Changing an antibody against cold shock-like protein CspA

The starting design is an antibody Fv directed at cold shock-like protein CspA.

Target sequence: METGIVKWFNDAKGFGFIMPENGGKDLFAHFSEIVGDGHKALIENQRVSYVTAQGAKGPHATQIRAM

Starting design: VH: EVKLVESGGDLVKPGGSLKLSCAASGFTFSSSEMSWVRQTPDKRLEWVATIKGGDGSTYYPDSVKGRFTISRDNAKNTLYLQIDSLKSEDTAIYFCARDELREAEWYWGQGTSVTVSS VL: DIVMTQSPATLSVTPGDRVSLSCRASQTVGLRLHWYQQKSHESPRLLIKFANELASGIPSRFSGSGSGSDFTLSINSVEPEDVGVYYCQNESGNVYTFGGGTKLEIK

Folding the sequences together gives this model.
Amino acid sequence: METGIVKWFNDAKGFGFIMPENGGKDLFAHFSEIVGDGHKALIENQRVSYVTAQGAKGPHATQIRAM
Amino acid sequence: EVKLVESGGDLVKPGGSLKLSCAASGFTFSSSEMSWVRQTPDKRLEWVATIKGGDGSTYYPDSVKGRFTISRDNAKNTLYLQIDSLKSEDTAIYFCARDELREAEWYWGQGTSVTVSS
Amino acid sequence: DIVMTQSPATLSVTPGDRVSLSCRASQTVGLRLHWYQQKSHESPRLLIKFANELASGIPSRFSGSGSGSDFTLSINSVEPEDVGVYYCQNESGNVYTFGGGTKLEIK
């Protein structure tokens, strides 16, 4: 379980990026990986927890939760 | 190169069961979101199952929920679909797909044919 | 649940024609609408992503437009190899929905 800050999120396309608090590459964040009911979006500067996974185009966040 | 090869399609009777397999190569299977999509004889496409690469969460449409079970064996790079209580409307070509969320692109296999007939 | 409605069901054309295919979502989907082409005996291939972005390797005669709930795929000069079925697709949450398809044929 890691933590980070939302860099930006495009609501119309449903994706954005998270900056890990412990450094490293920005993580791709897809709305379908956001845990919970209701509105699946992130807000710039929002603090989140997640699990990092490696994809073909780079690292991405899974199990994304608002903190 | 992403490669997905489905197998296990057969002619089966209503009420029966079938397990489909999809052998995957060319990508990190264990972290990838994988799906099954079927194409019925009238050429309609219908998503029927997804398994997430992270926590392994599974998702199904209501039309197949309770009868279809998606699973994976990461050691064998193989995706499965268990289909129980088969109905005639389950007749279709079943495609295995890898969801590339960053590119909004699914990489599709060639499909395996399931026919449910009395 | 989101229903994707495509029209027309079949479109018969002559090579060189400009054509437009419609996809209508039952709810607003922003730009999360993608177009696939399926030729006979092949798997579907991504043509347009996010309503209007051409996928890699797709000819520039294809284009997409629309947002929200009303979307159009255009082919500005149909070629014989464009014969096939065209599907729109949306993802909302972890649920995926395809339209019923538009069959493109040559007269």
């Amino acid at each position: 379980m890691e933590t980070g800050i939302v860099k930006w999120f495009n609501d119309a396309k449903g994706f954005g990026f998270i900056m890990p608090e412990n450094g490293g590459k920005d993580l791709f964040a897809h709305f379908s990986e956001i845990v919970g009911d209701g509105h699946k979006a992130l807000i710039e500067n929002q603090r989140v927890s997640y699990v990092t996974a490696q994809g073909a185009k780079g690292p991405h966040a899974t199990q994304i939760r608002a903190m | 190169e992403v490669k997905l090869v489905e197998s296990g399609g057969d002619l089966v009777k209503p009420g029966g069961s079938l397990k489909l397999s999809c052998a995957a190569s060319g990508f990190t299977f264990s972290s990838s979101e994988m799906s099954w999509v079927r194409q019925t004889p009238d050429k309609r496409l219908e998503w029927v199952a997804t398994i997430k690469g992270g926590d392994g969460s599974t998702y199904y449409p209501d039309s197949v929920k309770g009868r279809f079970t998606i699973s994976r064996d990461n050691a064998k790079n193989t995706l499965y679909l268990q289909i129980d209580s088969l109905k005639s409307e389950d007749t279709a070509i079943y495609f295995c797909a890898r969801d590339e969320l960053r590119e909004a692109e699914w990489y599709w296999g060639q499909g395996t044919s399931v026919t449910v007939s009395s | 649940d989101i229903v994707m409605t495509q029209s027309p069901a079949t479109l018969s054309v002559t090579p060189g024609d400009r054509v437009s295919l419609s996809c209508r979502a039952s709810q607003t989907v922003g730009l999360r609408l993608h177009w696939y082409q399926q030729k006979s005996h092949e798997s579907p291939r991504l043509l347009i992503k996010f309503a209007n972005e051409l996928a890699s390797g797709i000819p520039s005669r294809f284009s997409g437009s629309g947002s929200g709930s009303d979307f159009t795929l255009s082919i500005n000069s149909v070629e014989p190899e464009d014969v096939g079925v065209y599907y729109c697709q949306n993802e909302s949450g972890n649920v995926y929905t395809f339209g019923g398809g538009t069959k493109l044929e040559i007269k």

Binder residues carry the prefix H: or L: for the heavy or light chain, while target residues have none. Numbering runs sequentially along each chain. All structures and binding changes here are computed predictions, not observations.

The heavy chain's third loop lies against Phe28, His30 and Lys57, and H:Lys52 forms a hydrogen bond with Ser32 and a salt bridge with Glu33. The light chain covers Ala12, Lys13, Phe15 and Phe31, with L:Glu53 pairing with Lys13. Each candidate is made from, and compared with, the best design so far, called the parent.

Candidate 1 changes H:serine 31 to tyrosine, H:arginine 102 to glutamate and L:glutamate 91 to glutamine. The serine hydrogen-bonds to the Gln54 backbone. The arginine lies against Phe28 and Lys57 and bonds to the backbone of Lys57 and Pro59, while the glutamate rests on Phe31. How would these changes affect predicted engagement with the target?

Result: They strengthen it in the model, and this becomes the parent. H:Tyr31 covers Gln54 and Gly55, and L:Gln91 stays on Phe31. H:Glu102 keeps the packing without the backbone bonds, and neighboring H:Glu103 gains a salt bridge to Lys57. Removing a positive charge beside that lysine may help, but no change is tested alone.

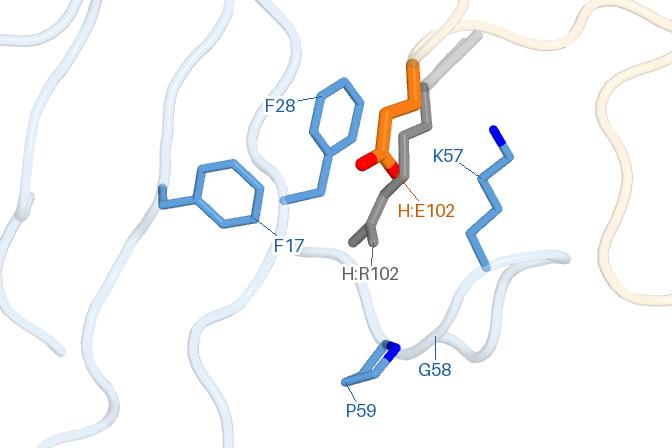
H:arginine 102 to glutamate near Phe28, Lys57 and Pro59, with the old side chain gray, the new one orange and target residues blue. Each close-up shows one of several predicted models, with close polar atoms joined by dashes; the text counts only contacts that most of the models share.

Candidate 2 changes L:arginine 32 to threonine, L:serine 92 to valine and L:asparagine 94 to glutamine. The arginine bonds to the Asp11 backbone and lies against Lys13 and Phe31. The serine grazes Phe31, and the asparagine bonds to the Ser32 backbone. With these changes, would the model predict a poorer binder?

Result: Yes, a far poorer one is predicted, with no reliable placement on the target. Threonine probably cannot match arginine's reach, though the other changes may contribute.

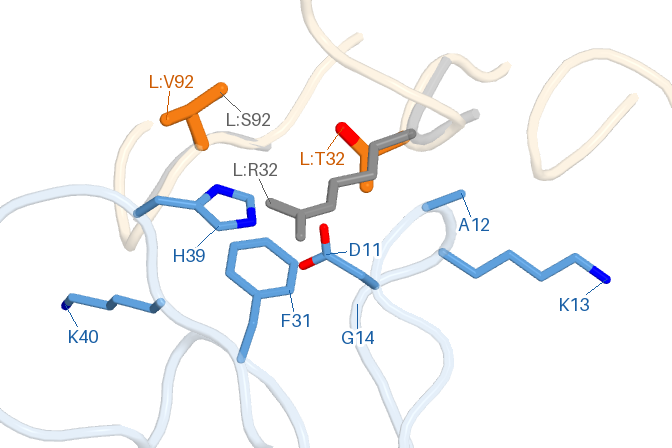
L:arginine 32 to threonine and L:serine 92 to valine, overlaid on the parent's pose near Asp11, Lys13 and Phe31.

Candidate 3 changes L:leucine 31 to lysine. The leucine touches Ala12 and Lys13 and shares a backbone hydrogen bond with Ala12. Which direction does predicted binding move?

Result: Downward, in the model. The Ala12 contacts survive, but the Lys13 contact goes. Leucine probably suits the hydrocarbon stem of Lys13, whereas lysine brings a like charge.

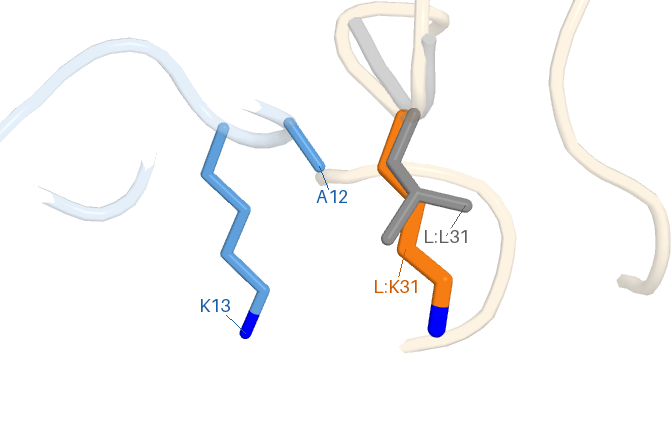
L:leucine 31 to lysine beside Ala12 and Lys13.

Candidate 4 changes H:serine 32, which has no lasting target contact, to tyrosine. Would this tighten or loosen the modelled grip?

Result: It is predicted to tighten it, and this becomes the parent. The tyrosine settles against Ala56, its ring apparently spanning a gap that serine leaves open.

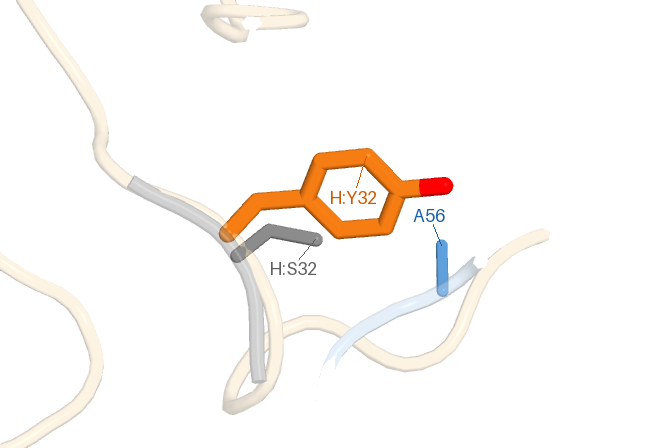
H:serine 32 to tyrosine beside Ala56.

Candidate 5 changes L:arginine 32 to histidine, L:serine 92 to tryptophan and L:asparagine 94 to glutamine. The arginine now bonds to the backbone of both Asp11 and Ala12, still lying against Lys13 and Phe31. The serine brushes Phe31 and the asparagine bonds to Ser32. How would predicted engagement change?

Result: It weakens greatly in the model, which finds no dependable pose. Histidine is shorter than arginine and mostly uncharged, and tryptophan may crowd the site, but their effects cannot be separated.

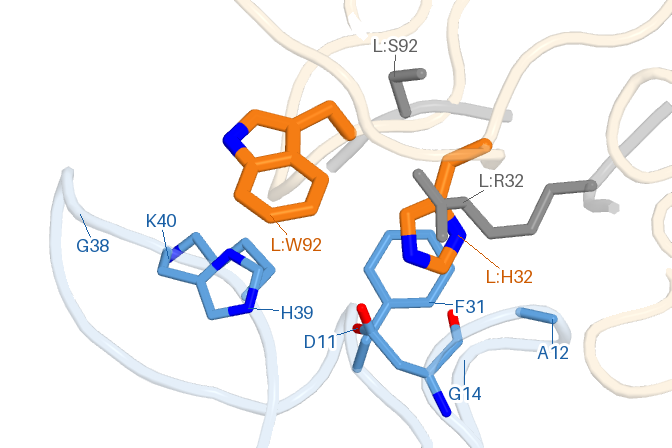
L:arginine 32 to histidine and L:serine 92 to tryptophan near Asp11, Phe31 and His39.

Candidate 6 changes H:glycine 54 to serine, H:alanine 104 to glutamine and L:glycine 30 to tyrosine. Neither heavy-chain residue keeps a target contact, and L:Gly30 only skims Ala12. Suppose these changes are present: is a poorer binder expected?

Result: No, a better one is predicted, and this becomes the parent. L:Tyr30 lies against Ala12 and His39 and hydrogen-bonds to the histidine, while L:Arg32 gains a salt bridge to Asp11. H:Ser54 grazes Ala53 and Thr62, and H:Gln104 grazes His30. The tyrosine's broader contact makes it the likeliest contributor, although it is not isolated.

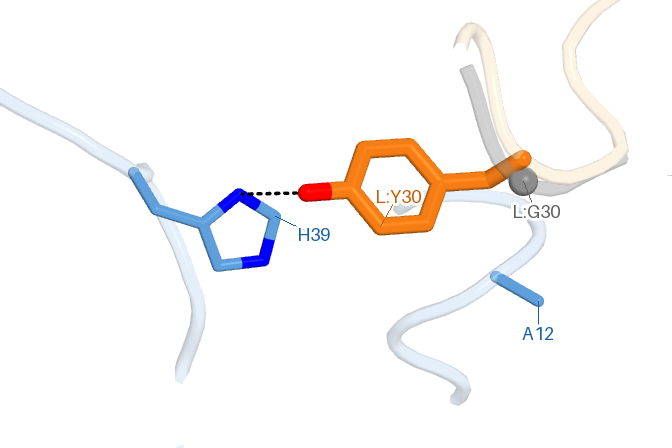
L:glycine 30 to tyrosine beside Ala12 and His39.

Candidate 7 changes L:arginine 32 to isoleucine, giving up the residue that pairs with Asp11, bonds to the Asp11 and Ala12 backbone, and touches Lys13 and Phe31. Which way does computed binding move?

Result: Sharply downward in the prediction, with no trustworthy pose. This change alone is enough, so arginine's combination of length, charge and hydrogen-bond donors appears to anchor the binder.

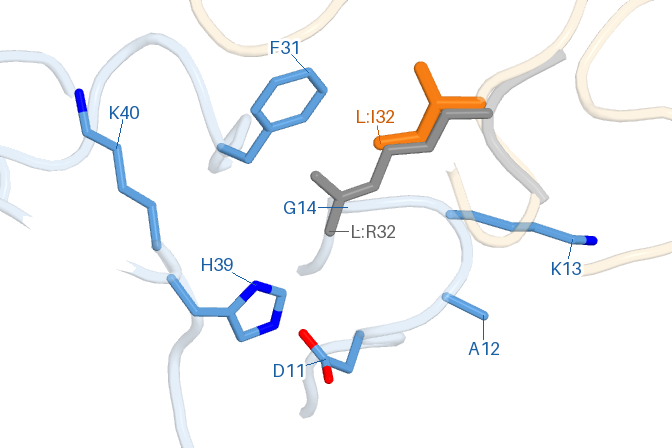
L:arginine 32 to isoleucine, overlaid on the parent's pose near Asp11, Ala12, Lys13 and Phe31.

Candidate 8 changes H:glutamate 33 to aspartate, H:glutamate 105 to arginine and L:valine 29 to isoleucine. None of the old residues holds a steady contact with the target. Would the predicted grip tighten or loosen?

Result: It is expected to loosen. H:Asp33 sits near the target's Glu33, H:Arg105 finds no partner, and L:Ile29 just reaches Ala12. Repulsion between the acids is plausible, but the contacts offer little else to explain the loss.

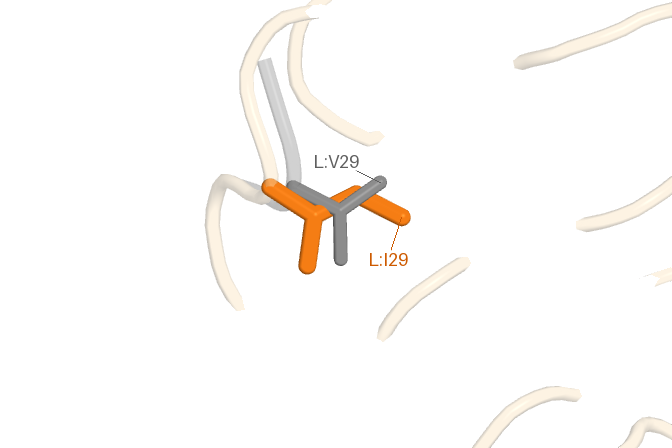
L:valine 29 to isoleucine, with no target residue close enough to draw.

Candidate 9 changes H:aspartate 55 to glutamine, L:tyrosine 30 to tryptophan and L:phenylalanine 50 to glutamate. The aspartate brushes Gln63, the tyrosine touches Ala12 and bonds to His39, and the phenylalanine lies on Lys13 and Phe15. How would modelled engagement respond?

Result: It is predicted to stay about the same, so the parent stays. H:Gln55 hydrogen-bonds to Gln63, and H:Glu100 picks up Ala56 and Lys57. L:Trp30 keeps the packing but not the hydrogen bond, L:Glu50 touches only Lys13, and the salt bridge from L:Arg32 to Asp11 disappears. Gains and losses may cancel.

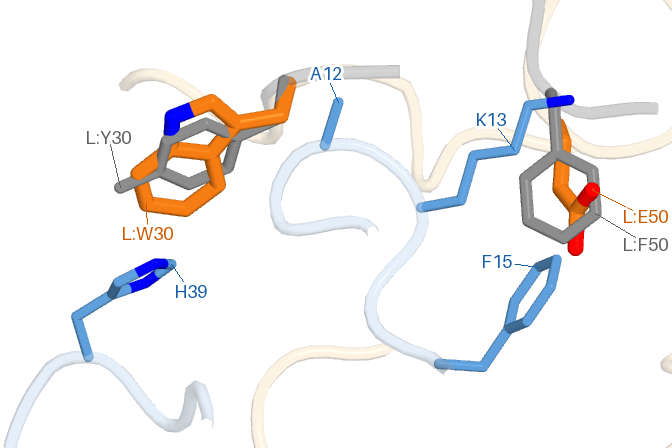
L:tyrosine 30 to tryptophan and L:phenylalanine 50 to glutamate near Ala12, Lys13, Phe15 and His39.

Candidate 10 changes H:aspartate 55 to asparagine, H:tryptophan 106 to methionine and L:arginine 32 to isoleucine. The aspartate grazes Gln63, the tryptophan has no regular target contact, and the arginine engages Asp11, Ala12, Lys13 and Phe31. Would the model make this a poorer binder?

Result: Yes, it predicts a much poorer one. The binder shifts position, none of the new residues holds a contact, and H:Glu103 loses its salt bridge to Lys57. Given candidate 7, removing the arginine could account for this.

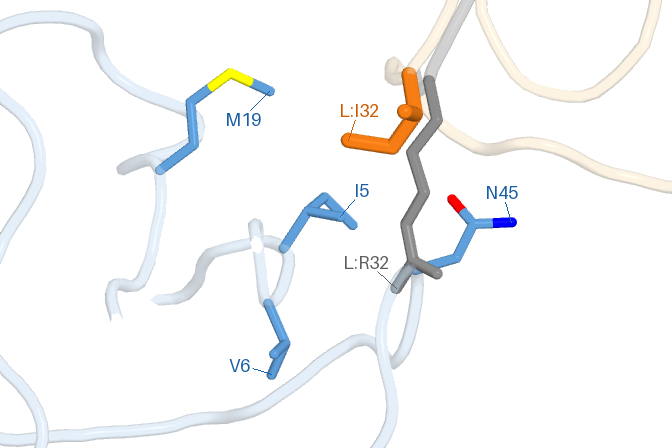
L:arginine 32 to isoleucine, with the parent overlaid on the candidate's pose near Ile5, Val6, Met19 and Asn45.

Candidate 11 changes H:tyrosine 31 to serine, H:glutamine 104 to methionine and L:tyrosine 30 to leucine. H:Tyr31 spans Gln54, Gly55 and Ala56, the glutamine skims His30, and L:Tyr30 engages Ala12 and His39. Which direction does predicted binding take?

Result: Downward, by the model's estimate. The serine only grazes Gln54, the methionine makes no steady contact, and the leucine keeps Ala12 alone. H:Tyr32 shifts to Gly55 and the Ala56 backbone, while H:Glu102 loses its contact with Lys57 and H:Glu103 its salt bridge. Smaller side chains seem unable to replace the rings.

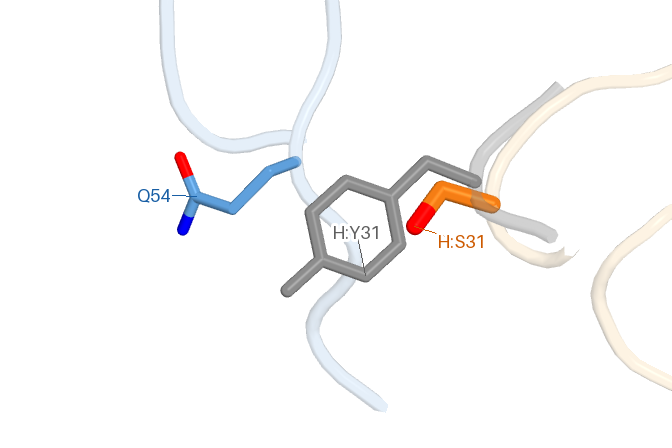
H:tyrosine 31 to serine beside Gln54, with the parent overlaid on the candidate's pose.

Candidate 12 changes H:tyrosine 31 to glycine, H:tyrosine 32 to serine and H:aspartate 55 to threonine. The tyrosines together cover Gln54 through Ala56, and the aspartate lightly meets Gln63. Is the grip expected to tighten or loosen?

Result: It is predicted to loosen greatly. H:Gly31 only brushes Gln54 and His60, H:Ser32 falls out of contact, and L:Asn94 loses its bond to the target's Ser32. Closer packing of H:Thr55 on Gln63 and H:Ser54 on Thr62 apparently cannot make up for the uncovered loop.

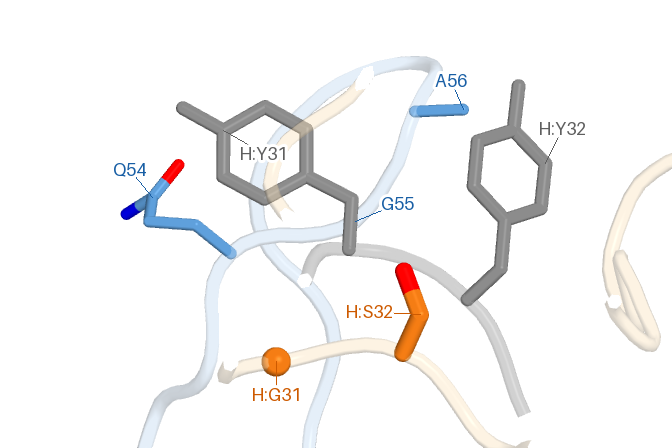
H:tyrosine 31 to glycine and H:tyrosine 32 to serine beside Gln54, Gly55 and Ala56.

Candidate 13 changes H:glutamate 102 to aspartate, L:tyrosine 30 to asparagine and L:leucine 31 to glutamine. The glutamate rests on Phe28 and Lys57, the tyrosine on Ala12 and His39, and the leucine on Ala12 and Lys13. How would computed engagement change?

Result: It is predicted to weaken greatly. H:Asp102 keeps its packing and adds a salt bridge to Lys57, but both light-chain replacements touch only Ala12. Losing His39 and Lys13 probably outweighs the new charge pair.

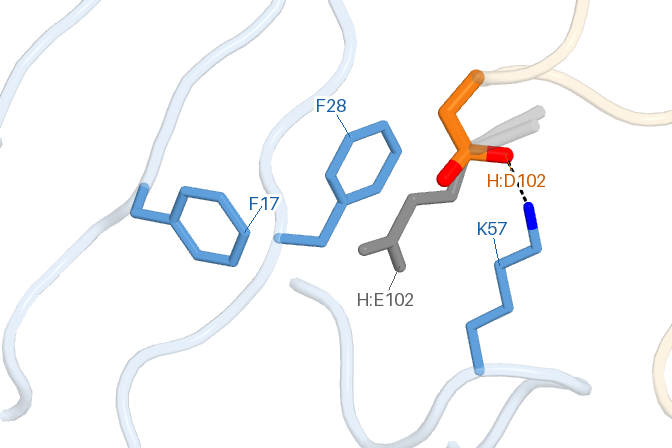
H:glutamate 102 to aspartate near Phe17, Phe28 and Lys57.

Candidate 14 changes L:serine 92, which lightly contacts Phe31, to phenylalanine. Suppose the ring is present: is the predicted binder poorer?

Result: Yes, the model rates it poorer. The ring meets Gly38 instead of stacking on Phe31. Its bulk may fit awkwardly, but the contacts do not establish a cause.

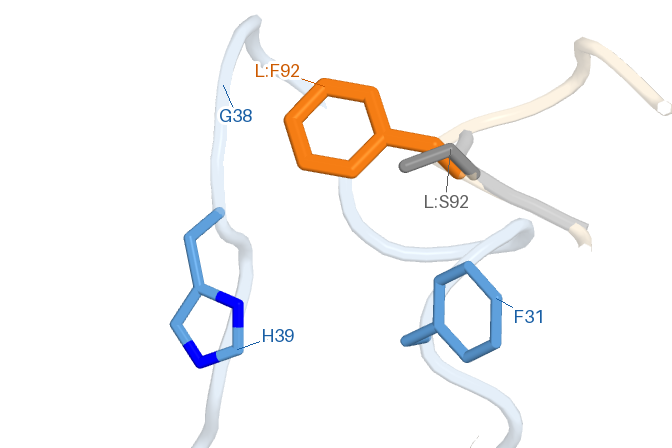
L:serine 92 to phenylalanine near Phe31, Gly38 and His39.

Candidate 15 changes H:glutamate 102, which sits against Phe28 and Lys57, to isoleucine. Which way does modelled binding move?

Result: It stays about flat in the prediction, and the parent is kept. Isoleucine touches the same residues, while H:Glu100 gains Ala56 and Lys57 and H:Leu101 gains Phe28. A negative charge therefore seems dispensable here, with packing able to serve.

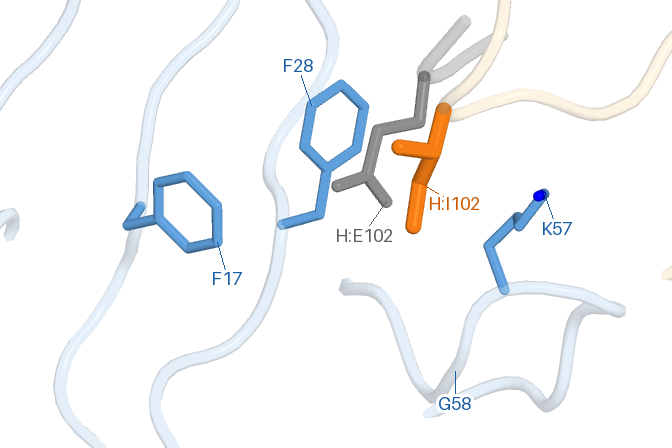
H:glutamate 102 to isoleucine near Phe17, Phe28 and Lys57.

Candidate 16 changes H:tyrosine 31 to isoleucine, H:tyrosine 32 to threonine and L:tyrosine 30 to leucine. The heavy-chain rings cover Gln54 through Ala56, and the light-chain ring meets Ala12 and His39. Would the computed grip tighten or loosen?

Result: It is expected to loosen greatly. The isoleucine keeps only Gln54, the leucine only Ala12, and the threonine no steady contact. L:Asn94 also loses its bond to Ser32. Hydrophobic character without a ring's reach seems insufficient.

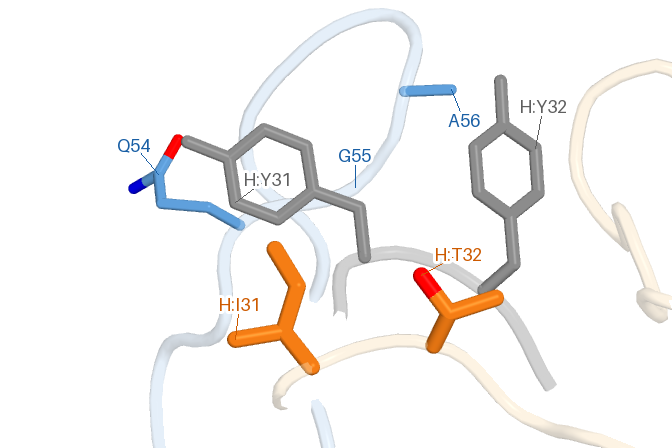
H:tyrosine 31 to isoleucine and H:tyrosine 32 to threonine beside Gln54, Gly55 and Ala56.

Candidate 17 changes L:leucine 31 to alanine, L:glycine 93 to tyrosine and L:asparagine 94 to leucine. The leucine touches Ala12 and Lys13, the glycine skims Phe31 and Ser32, and the asparagine bonds to the Ser32 backbone. How would predicted engagement change?

Result: It weakens greatly in the model. L:Ala31 keeps Ala12 but misses Lys13, L:Tyr93 only grazes Phe31, and L:Leu94 touches Ser32 without a hydrogen bond. H:Glu103 also stops packing against Lys57. These losses probably add up.

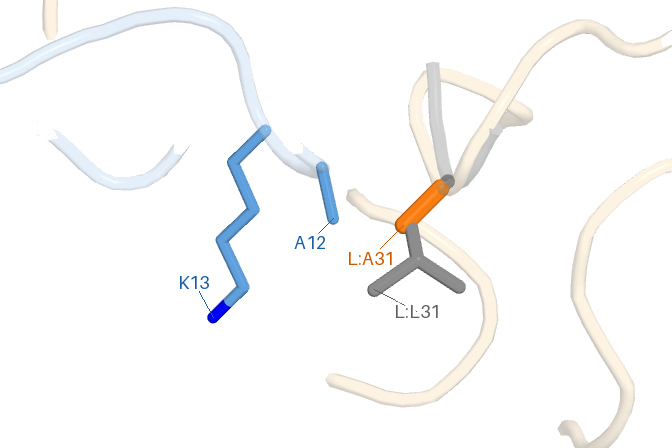
L:leucine 31 to alanine beside Ala12 and Lys13.

The best design overall is candidate 6, which also carries the changes from candidates 1 and 4. It is predicted to bind far better than the start, with moderate confidence in the modelled interface.

Final design: VH: EVKLVESGGDLVKPGGSLKLSCAASGFTFSYYEMSWVRQTPDKRLEWVATIKGSDGSTYYPDSVKGRFTISRDNAKNTLYLQIDSLKSEDTAIYFCARDELEEQEWYWGQGTSVTVSS VL: DIVMTQSPATLSVTPGDRVSLSCRASQTVYLRLHWYQQKSHESPRLLIKFANELASGIPSRFSGSGSGSDFTLSINSVEPEDVGVYYCQNQSGNVYTFGGGTKLEIK

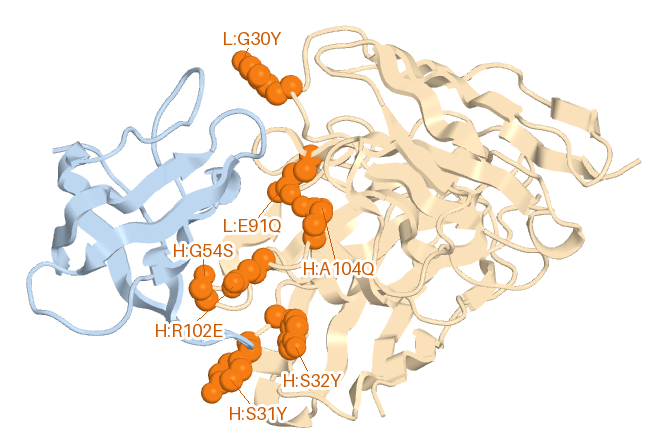
The whole final complex, with the target pale blue, the binder pale orange and side chains that differ from the start as orange spheres.

The predictions favor a binder that holds the target loops around Ala12 and Ala56. The clearest requirement is L:Arg32, long and positive, against Asp11, Lys13 and Phe31. Beside it, they favor hydrophobic L:Leu31 on Lys13 and a large aromatic at L:30 reaching His39. Tyrosines at H:31 and H:32 cover Gln54 through Ala56, with the benefit isolated only for H:32. H:102 accepts glutamate or isoleucine against Phe28 and Lys57. The favored design also keeps H:Glu103 paired with Lys57, H:Lys52 with Glu33, L:Glu53 with Lys13 and L:Asn94 bonded to Ser32, though none is tested alone.

The predictions disfavor replacing L:Arg32, putting lysine at L:31, shrinking the tyrosines and adding bulk at L:92. An added ring looks useful where it reaches uncovered target surface, but size alone is no guide.